The target was a methyltransferase small domain-containing protein from Bacilli, possibly one domain of a longer chain: MNENIFEDMAKRYDTPERIKLANIISKEVSTQLADSQEKTMIDYGSGTGLISVQLAHEVSELIMVDSSNEMLKIVDEKIKQSKLENTRTLLADFIQEVPEIKADIVMM

The starting binder was a minibinder of 65 residues: RMFVIFYGRRPVVVFRFDEDVRVDADHIAEIRRRAREAVRKMREEGPDDTFQDGDVRVINLPPEQ

Predicted complex (target, then binder):
């Protein structure tokens, strides 16, 4: 039941134009991550994860941070469906509360 | 070390630290400041597909159709 709601919300945010752009960006970022298998990456302001979910396999750990619970619920479903084991979400806004996270790479 | 900006309607920034760090609000603010400055320089100096300033690279993405 919850999966259908999140799929409908994802379709609203993940427009064809945004998906196309995300694929272009992901491809280019991937070329920059070739030596990053042992690195931790934060995706700050991940939105629905269109870019970083595609990059999860390039790094040791991916932490997807967003201040919107709605966005992270969509991301959590994508993580589950793609069976990603190195990815987690964090509901945070670094302006109000700083969850000190160690990372080698920041994407935002 | 790399600081790559994908500029278009919504810029995406990728920044790599020399070593792992505890990321905080000051790090986020500094990354944003550097990104905005790089985009400003790119806009003033040329509209090429890419712009390079030291270890900072800006990649222009096609505008939304």
């Amino acid at each position: 039941m919850n999966e259908n709601i999140f799929e409908d919300m994802a379709k609203r945010y993940d427009t064809p134009e945004r998906i196309k752009l995300a694929n272009i960006i992901s491809k280019e970022v991937s070329t920059q991550l070739a030596d990053s298998q042992e690195k931790t990456m934060i995706d700050y302001g991940s939105g629905t994860g269109l870019i970083s979910v595609q990059l999860a396999h390039e790094v040791s750990e991916l932490i997807m941070v967003d201040s919107s619970n709605e966005m992270l619920k969509i991301v959590d479903e994508k993580i589950k469906q793609s069976k990603l084991e190195n990815t987690r979400t964090l509901l945070a806004d670094f302006i109000q509360e700083v969850p000190e996270i160690k990372a080698d790479i920041v994407m935002m | 070390r790399m600081f790559v900006i994908f500029y278009g309607r919504r810029p995406v920034v990728v920044f790599r630290f020399d070593e792992d760090v505890r990321v905080d609000a000051d790090h986020i603010a500094e990354i944003r400041r550097r990104a905005r400055e790089a985009v400003r320089k790119m806009r003033e100096e040329g509209p090429d597909d890419t712009f390079q300033d030291g270890d900072v690279r800006v990649i222009n993405l096609p505008p939304e159709q």

The binding site ran across two helical stretches, a pair of strands and the loops beside them. From the target's helices came Lys20, Leu21, Ile24, Ile25, Glu28, Val29 and Gln32, a largely greasy surface with a few polar and charged side chains. The target strand from Ile105 to Met108 lay at the center, with Ile42 and Tyr44 from other strands nearby. The loops added Phe94 and the stretch from Val98 to Asp104, where Glu100, Lys102 and Asp104 carried charge.

The starting binder met this site in three ways. Its second strand paired with the target strand, backbone to backbone, through Val13 to Met108 and Phe15 to Val106, and the loop after it continued the pattern through Phe17 to Asp104, Val21 to Ala103 and Val23 to Ile101. Its first helix set Ile28 and Ile31 against Tyr44, Phe94, Val106 and Met108. Val12 and Val14 leaned on Ile25, Val29 and Met107, while the side chain of Arg16 hydrogen-bonded to Ser36 and to the backbone of Gln32. All poses and outcomes described here were computed by a structure prediction model, not measured, and real binding may differ.

Each step below was made on the baseline, the best design up to that point.

The first step was F6R, in the binder's strand 1. The new design was superior by the score, so F6R was carried forward into the baseline. Neither Phe6 nor Arg6 made a lasting contact with the target. The one recorded change was nearby, where the binder's Tyr7 came to rest against the target's Ile25. That is a modest gain, and the contacts did not fully explain the result.

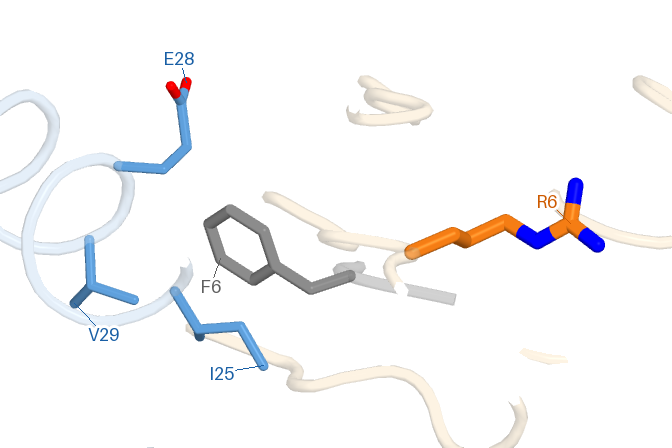
This close-up of F6R shows the old side chain in gray, the new one in orange and the target's Ile25, Glu28 and Val29 in blue. In every panel, a dashed line is a polar contact in that particular model; the text goes by what most predictions agree on, which may be fewer bonds.

The next step joined V13F in strand 2 with I31W in helix 1. Predicted affinity was much lower, and the baseline stayed as it was. Phe13 kept Val13's backbone hydrogen bond to Met108 and its contact with that side chain. Trp31 still touched Val106 but lost Ile31's hold on Met108. Around them, Arg16 gave up Ser36 and Ile105 for the backbone of Ala34, and Val23 left Val106. Both new side chains were much bulkier than the old, which may have crowded the interface, but the step could not say which did the harm.

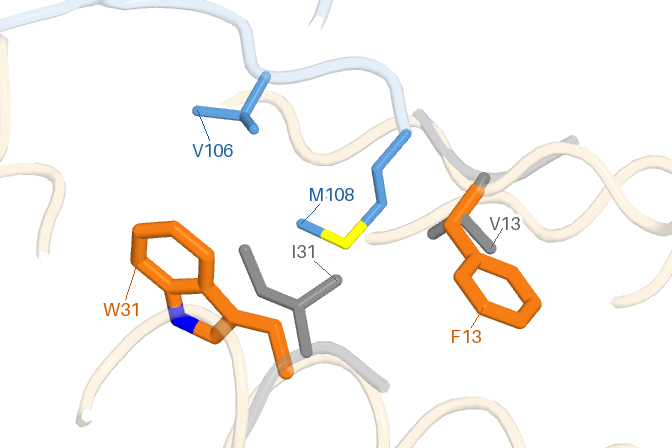
V13F and I31W are shown in close-up with the target's Val106 and Met108.

Next came P11L, in the loop before strand 2. It scored about level with the baseline, which was kept. Pro11 had only grazed the target's Met108, and Leu11 did the same. Small shifts elsewhere ran both ways: the binder's Phe3 reached Glu28 and Arg10 reached Leu21, while Tyr7 lost Ile25. The likely reason for so little effect is that position 11 sat at the margin of the interface.

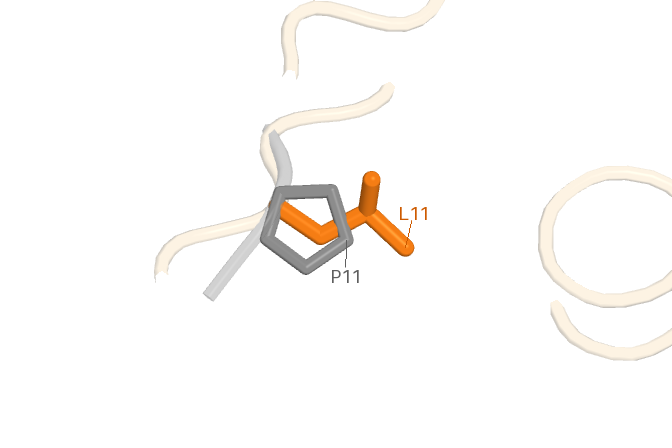
P11L is shown in close-up, with no target residue near enough to be drawn.

F17K followed, in the loop just after strand 2. The replacement was inferior by the score, and the baseline was retained. Phe17 had paired with Asp104 through its backbone and laid its ring against Asp104 and Val106. Lys17 kept the backbone hydrogen bond but lost the side-chain contacts, and the neighboring Asp20 lost its own backbone hydrogen bond to Asp104. Lysine's positive charge might have been expected to suit Asp104, yet it evidently did not make up for the lost nonpolar contact.

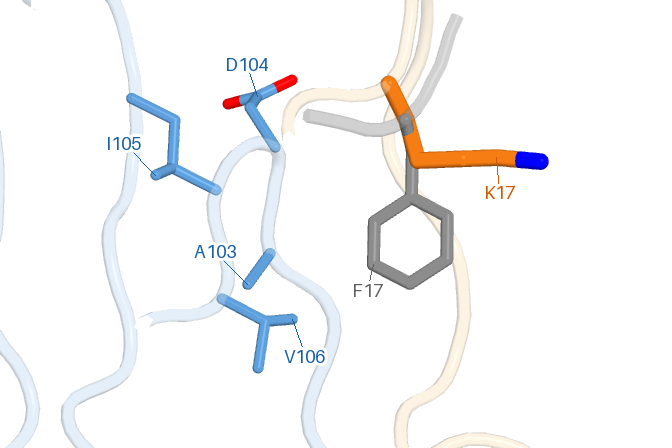
F17K is shown in close-up with the target's Ala103, Asp104, Ile105 and Val106.

The following step paired Y7F, in the loop after strand 1, with R16K in strand 2. The result was far inferior by the score, leaving the baseline unchanged. Tyr7 had nestled among Leu21, Ile24 and Ile25 on the target's helices; Phe7 held none of them. Arg16 had bonded through its side chain to Ser36 and to the backbone of Asp35, and had lain against Ile105, whereas Lys16 only brushed Gln32. The whole binder moved on the target, with Phe3 and Ile5 losing their places on the helices. With two replacements and a shifted pose, the loss could not be assigned to either one here.

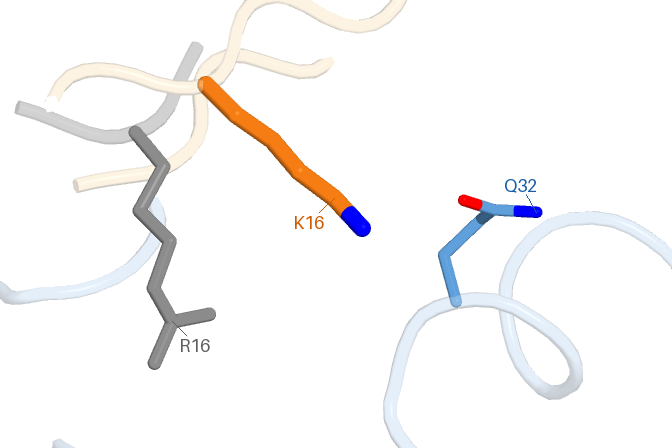
R16K is shown in close-up with the target's Gln32, the old binder laid onto the new pose.

V12T + F15A changed two neighbors in strand 2. Predicted affinity was essentially unchanged, and neither replacement was adopted. Thr12 rested against Ile25 and Met107 just as Val12 had, and Ala15 kept Phe15's backbone hydrogen bond to Val106. The binder's Phe17 lost its contact with Asp104's side chain. Threonine is close to valine in size, which may be why it fitted the same place, and the bond at position 15 belonged to the backbone rather than to the side chain that was trimmed.

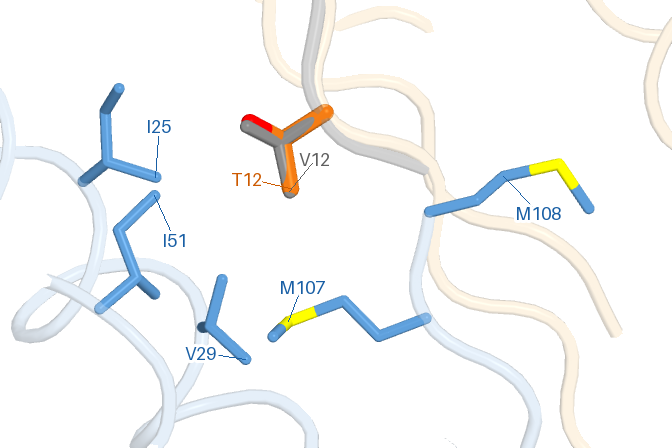
V12T is shown in close-up with the target's Ile25, Val29, Ile51, Met107 and Met108.

L61E altered the loop after the binder's last strand. The design became far inferior by the score, and the baseline stood. Leu61 had lightly touched Ile24 and Glu28 on the target's helix. With Glu61 the model no longer settled on a pose it could trust, so there were no new contacts to compare. A plausible reason is that a negative, water-loving side chain suited neither the greasy Ile24 nor the negative Glu28.

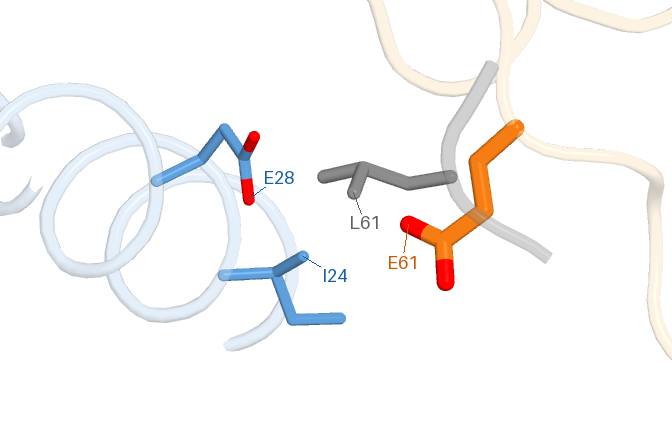
L61E is shown in close-up with the target's Ile24 and Glu28.

E64A came next, near the end of the binder's chain. The score hardly moved, and Glu64 was kept. In the baseline Glu64 made no lasting contact, and Ala64 merely grazed the target's Lys20. A side chain that was doing little at the interface could probably be shortened at little cost.

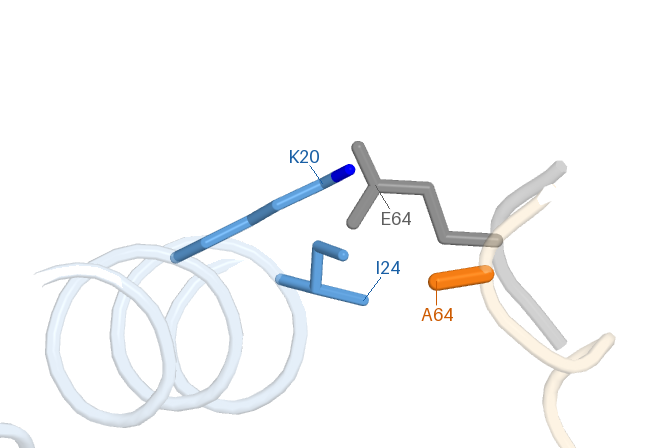
E64A is shown in close-up with the target's Lys20 and Ile24.

F17D returned to the loop after strand 2. Predicted affinity was lower, and the baseline kept its phenylalanine. Asp17 lost the backbone hydrogen bond to Asp104 and the contact with Val106, keeping only a slight touch on Asp104. Asp20 again lost its backbone bond to Asp104, and Val23 and Ile31 both came away from Val106, though Val21 moved onto it. Lysine and aspartate carry opposite charges, and both were inferior here, so the shared cause was more likely the loss of a large nonpolar side chain than charge alone.

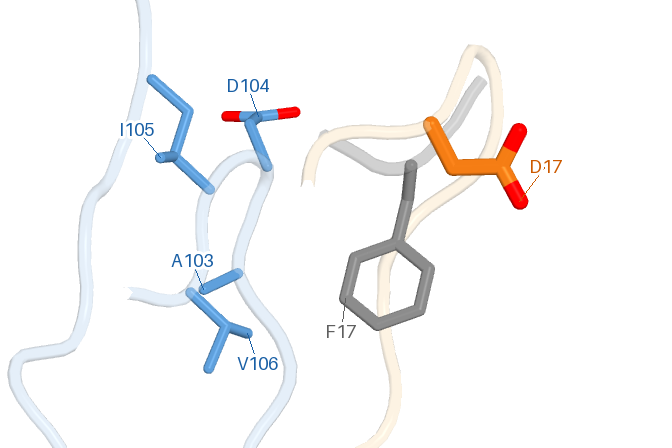
F17D is shown in close-up with the target's Ala103, Asp104, Ile105 and Val106.

I31D placed a charge in the middle of helix 1's contact face. It was inferior by the score, and Ile31 stayed in the baseline. Ile31 had rested on both Val106 and Met108; Asp31 kept Met108 but lost Val106. The disturbance spread to strand 2, where Val13 lost its backbone hydrogen bond to Met108 and turned to Ile25 and Met107, while Val12 left Met107. Arg1 also drew near Lys39, another positive charge. A charged side chain was probably a poor match for this nonpolar patch.

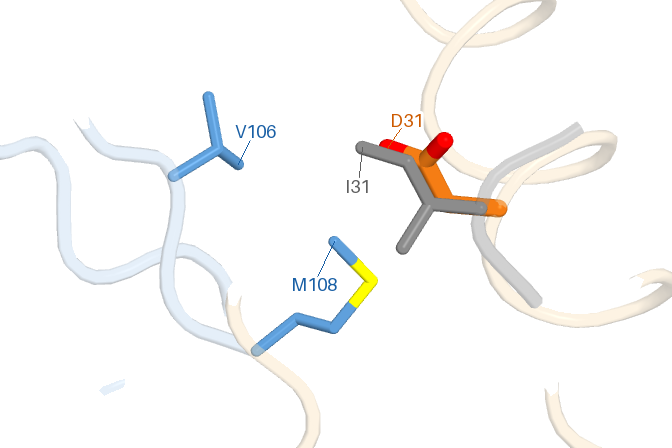
I31D is shown in close-up with the target's Val106 and Met108.

V21Y + L61R changed two loops at once. The pair was far inferior by the score, and the baseline was unaltered. Tyr21 preserved Val21's backbone hydrogen bond to Ala103, and Arg61 formed a salt bridge with the target's Glu28. Against that, Val14 lost Met107 and Asp20 lost its backbone bond to Asp104. The new salt bridge plainly did not rescue the design. Since L61E had also failed to match leucine, a nonpolar side chain may be what position 61 needed, but V21Y could equally have caused the loss here.

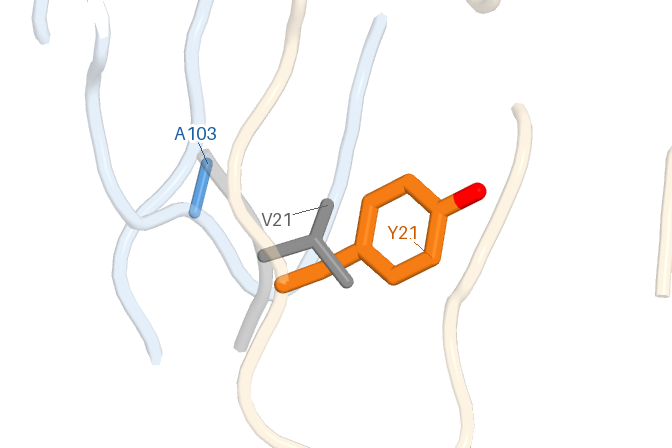
V21Y is shown in close-up with the target's Ala103.

F3D + V13Y touched strands 1 and 2. Predicted affinity fell a long way, and both original residues were retained. Asp3 stayed against Gln32 as Phe3 had, and Tyr13 kept both the backbone hydrogen bond and the side-chain contact with Met108. Arg57 even gained a hydrogen bond to Gln32, while Val14 lost Met107 and Arg16 lost Ile105. Tyrosine, like phenylalanine before it, was much larger than valine at position 13, which may have strained the fit; how much F3D contributed remained unknown.

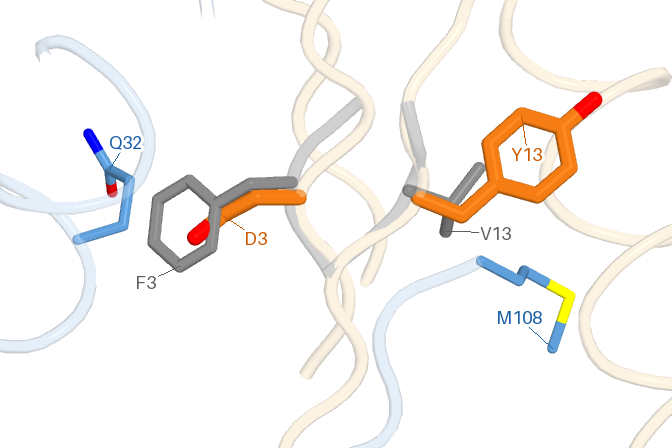
F3D and V13Y are shown in close-up with the target's Gln32 and Met108.

The next step was F15W + V23I, in strand 2 and the loop before helix 1. The new design was on a par with the baseline, which remained in place. Trp15 held the same backbone hydrogen bond to Val106. Ile23 kept its backbone bond to Ile101 and its place against Ile42 and Val106, though it lost Phe94. Both replacements swapped one nonpolar side chain for another, which probably explains the small effect.

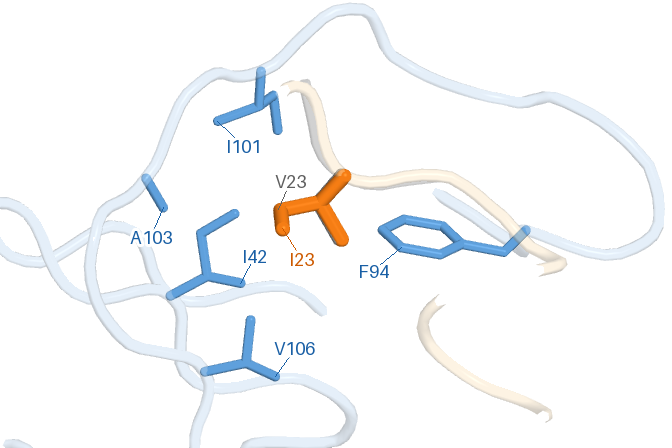
V23I is shown in close-up with the target's Ile42, Phe94, Ile101, Ala103 and Val106.

R16K was then tried alone. It made no clear difference to the score, and Arg16 was kept. Lys16 gave up the hydrogen bonds to Ser36 and to the backbone of Asp35, but its side chain bonded to the backbone of Gln32 and still lay along Ile105. Both residues are long and positively charged, so lysine could plausibly do much of arginine's work. This also clarified the earlier Y7F + R16K step: the large loss there came from Y7F or from the two together, not from R16K by itself.

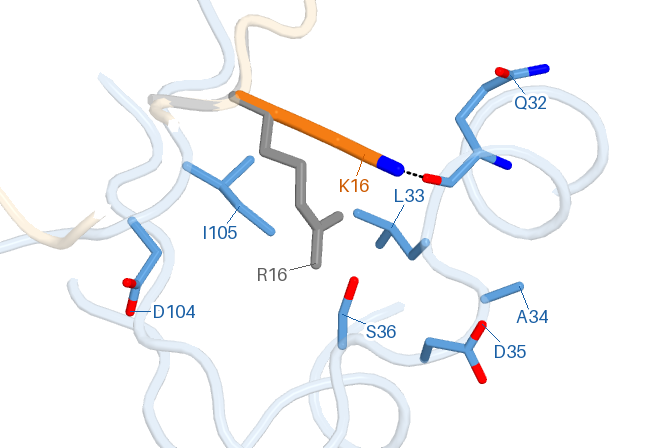
R16K is shown in close-up with the target's Gln32, Leu33, Ala34, Asp35, Ser36, Asp104 and Ile105.

F15N + I31M combined strand 2 with helix 1. Predicted affinity was about the same, and the baseline did not change. Asn15 kept the backbone hydrogen bond to Val106, and Met31 covered Val106 and Met108 just as Ile31 had. Arg16 added a side-chain hydrogen bond to the backbone of Ala34. Methionine is nonpolar like isoleucine, which may be why it was tolerated where aspartate was not.

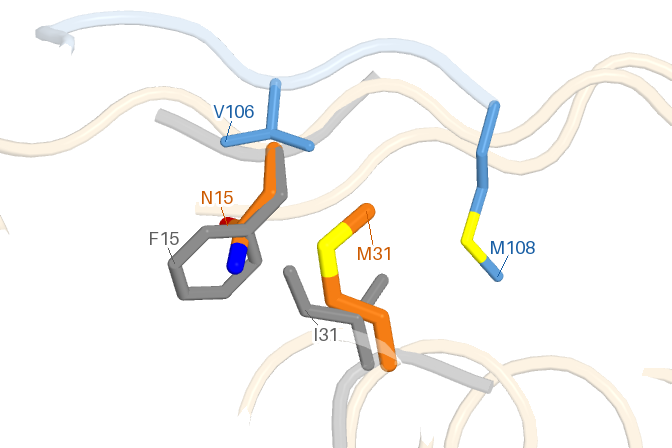
F15N and I31M are shown in close-up with the target's Val106 and Met108.

A25R sat at the start of helix 1. By the score it was neither superior nor inferior to any clear degree, and Ala25 remained. Ala25 had touched Phe94 only lightly; Arg25 exchanged that for a side-chain hydrogen bond to the backbone of Ile95. One small contact seems to have been traded for another of similar worth.

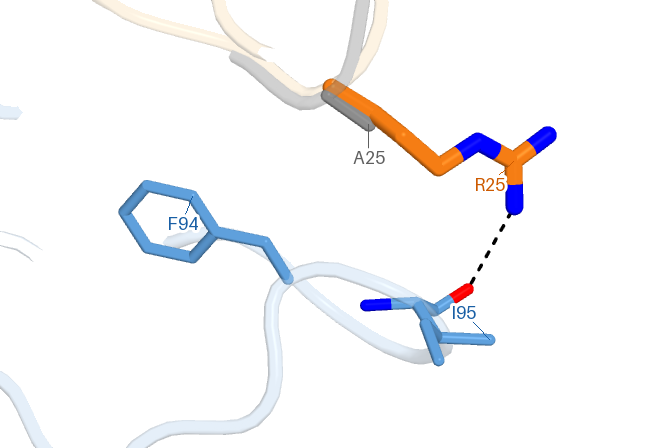
A25R is shown in close-up with the target's Phe94 and Ile95.

V12T + D20E brought back the threonine at position 12 and lengthened the acid in the loop after strand 2. The design was superior by the score, and both replacements entered the baseline beside F6R. Thr12 again held Val12's contacts with Ile25 and Met107. Glu20 kept the backbone hydrogen bond to Asp104 and added side-chain contact with Lys102, Ala103 and Asp104. Its longer reach toward the positive Lys102 may have helped, although it also came close to the negative Asp104, and Val14 lost Met107. Neither replacement was tested alone, so the gain belonged to the pair.

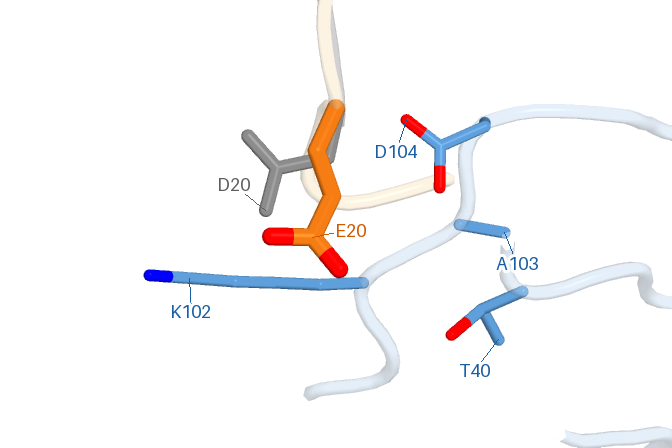
D20E is shown in close-up with the target's Thr40, Lys102, Ala103 and Asp104.

V13I then tested position 13 by itself. Predicted affinity was lower, and Val13 was kept. Ile13 preserved the backbone hydrogen bond to Met108 and the contact with its side chain. Elsewhere Arg32 reached Tyr44 and Leu61 reached Ile25, but Arg16 came near the like-charged Lys39. The contacts at position 13 did not explain the drop; isoleucine's slightly greater size is a possible reason, in keeping with the poor results of the steps containing phenylalanine and tyrosine.

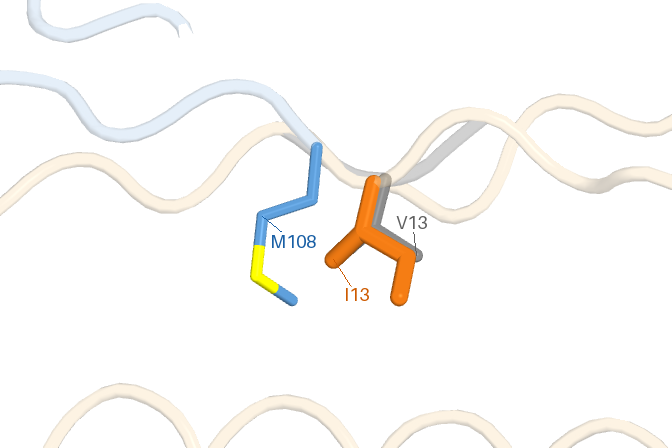
V13I is shown in close-up with the target's Met108.

M2I + D24T changed strand 1 and the loop leading into helix 1. The score was about equal, and the baseline was left alone. Neither Met2 nor Ile2 made a lasting contact, and Asp24's faint touch on Val98 disappeared with Thr24. Ile31 also lost Val106. Both positions seemed to lie at the edge of the interface, where little depended on the side chain.

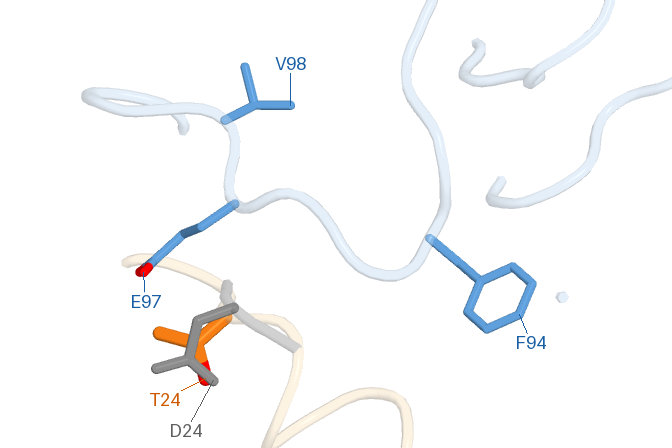
D24T is shown in close-up with the target's Phe94, Glu97 and Val98.

The best design overall was therefore the one reached with V12T + D20E, which differed from the start by F6R, V12T and D20E and was superior to it by the score: RMFVIRYGRRPTVVFRFDEEVRVDADHIAEIRRRAREAVRKMREEGPDDTFQDGDVRVINLPPEQ

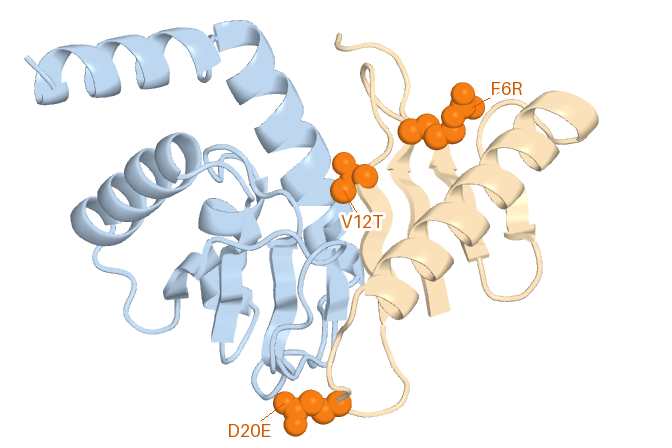
The whole final complex is shown with the target in pale blue, the binder in pale orange and the side chains that differ from the start as orange spheres.

Taken together, the predictions favored a binder that paired a strand with the target's Ile105 to Met108 and covered the nonpolar ground on either side. Position 13, facing Met108, called for valine: isoleucine alone was inferior, and the steps with phenylalanine or tyrosine were far inferior, though those two came with partners. Position 17, beside Asp104 and Val106, favored phenylalanine, since both a positive and a negative replacement lowered predicted affinity. Position 31, over Val106 and Met108, wanted a nonpolar side chain without charge; methionine appeared acceptable, while tryptophan was tested only in a failing pair.

On the target's helices, Tyr7 sat among Leu21, Ile24 and Ile25 and was best left alone, although Y7F was never tried by itself. Leucine was favored at position 61, near Ile24 and Glu28; glutamate there was very costly, and arginine did poorly in a pair despite its salt bridge. At position 12, threonine served about as well as valine against Ile25 and Met107.

Other positions gave more freedom. Position 16 favored a long, positive side chain able to bond to the target's backbone around Gln32, and either arginine or lysine would do. Position 15 worked mainly through its backbone, as alanine, tryptophan and asparagine all passed in neutral pairs. Positions 11, 25 and 64 tolerated single replacements. A glutamate at position 20, close to Lys102, was a promising choice, but its share of the gain was not separated from that of V12T. Arginine at position 6 helped without touching the target, a reminder that contacts do not account for everything. Above all, the predictions advised against extra bulk at position 13 and against charge at positions 17, 31 and 61, and they showed that keeping a backbone hydrogen bond did not by itself protect a design from a poorly suited side chain.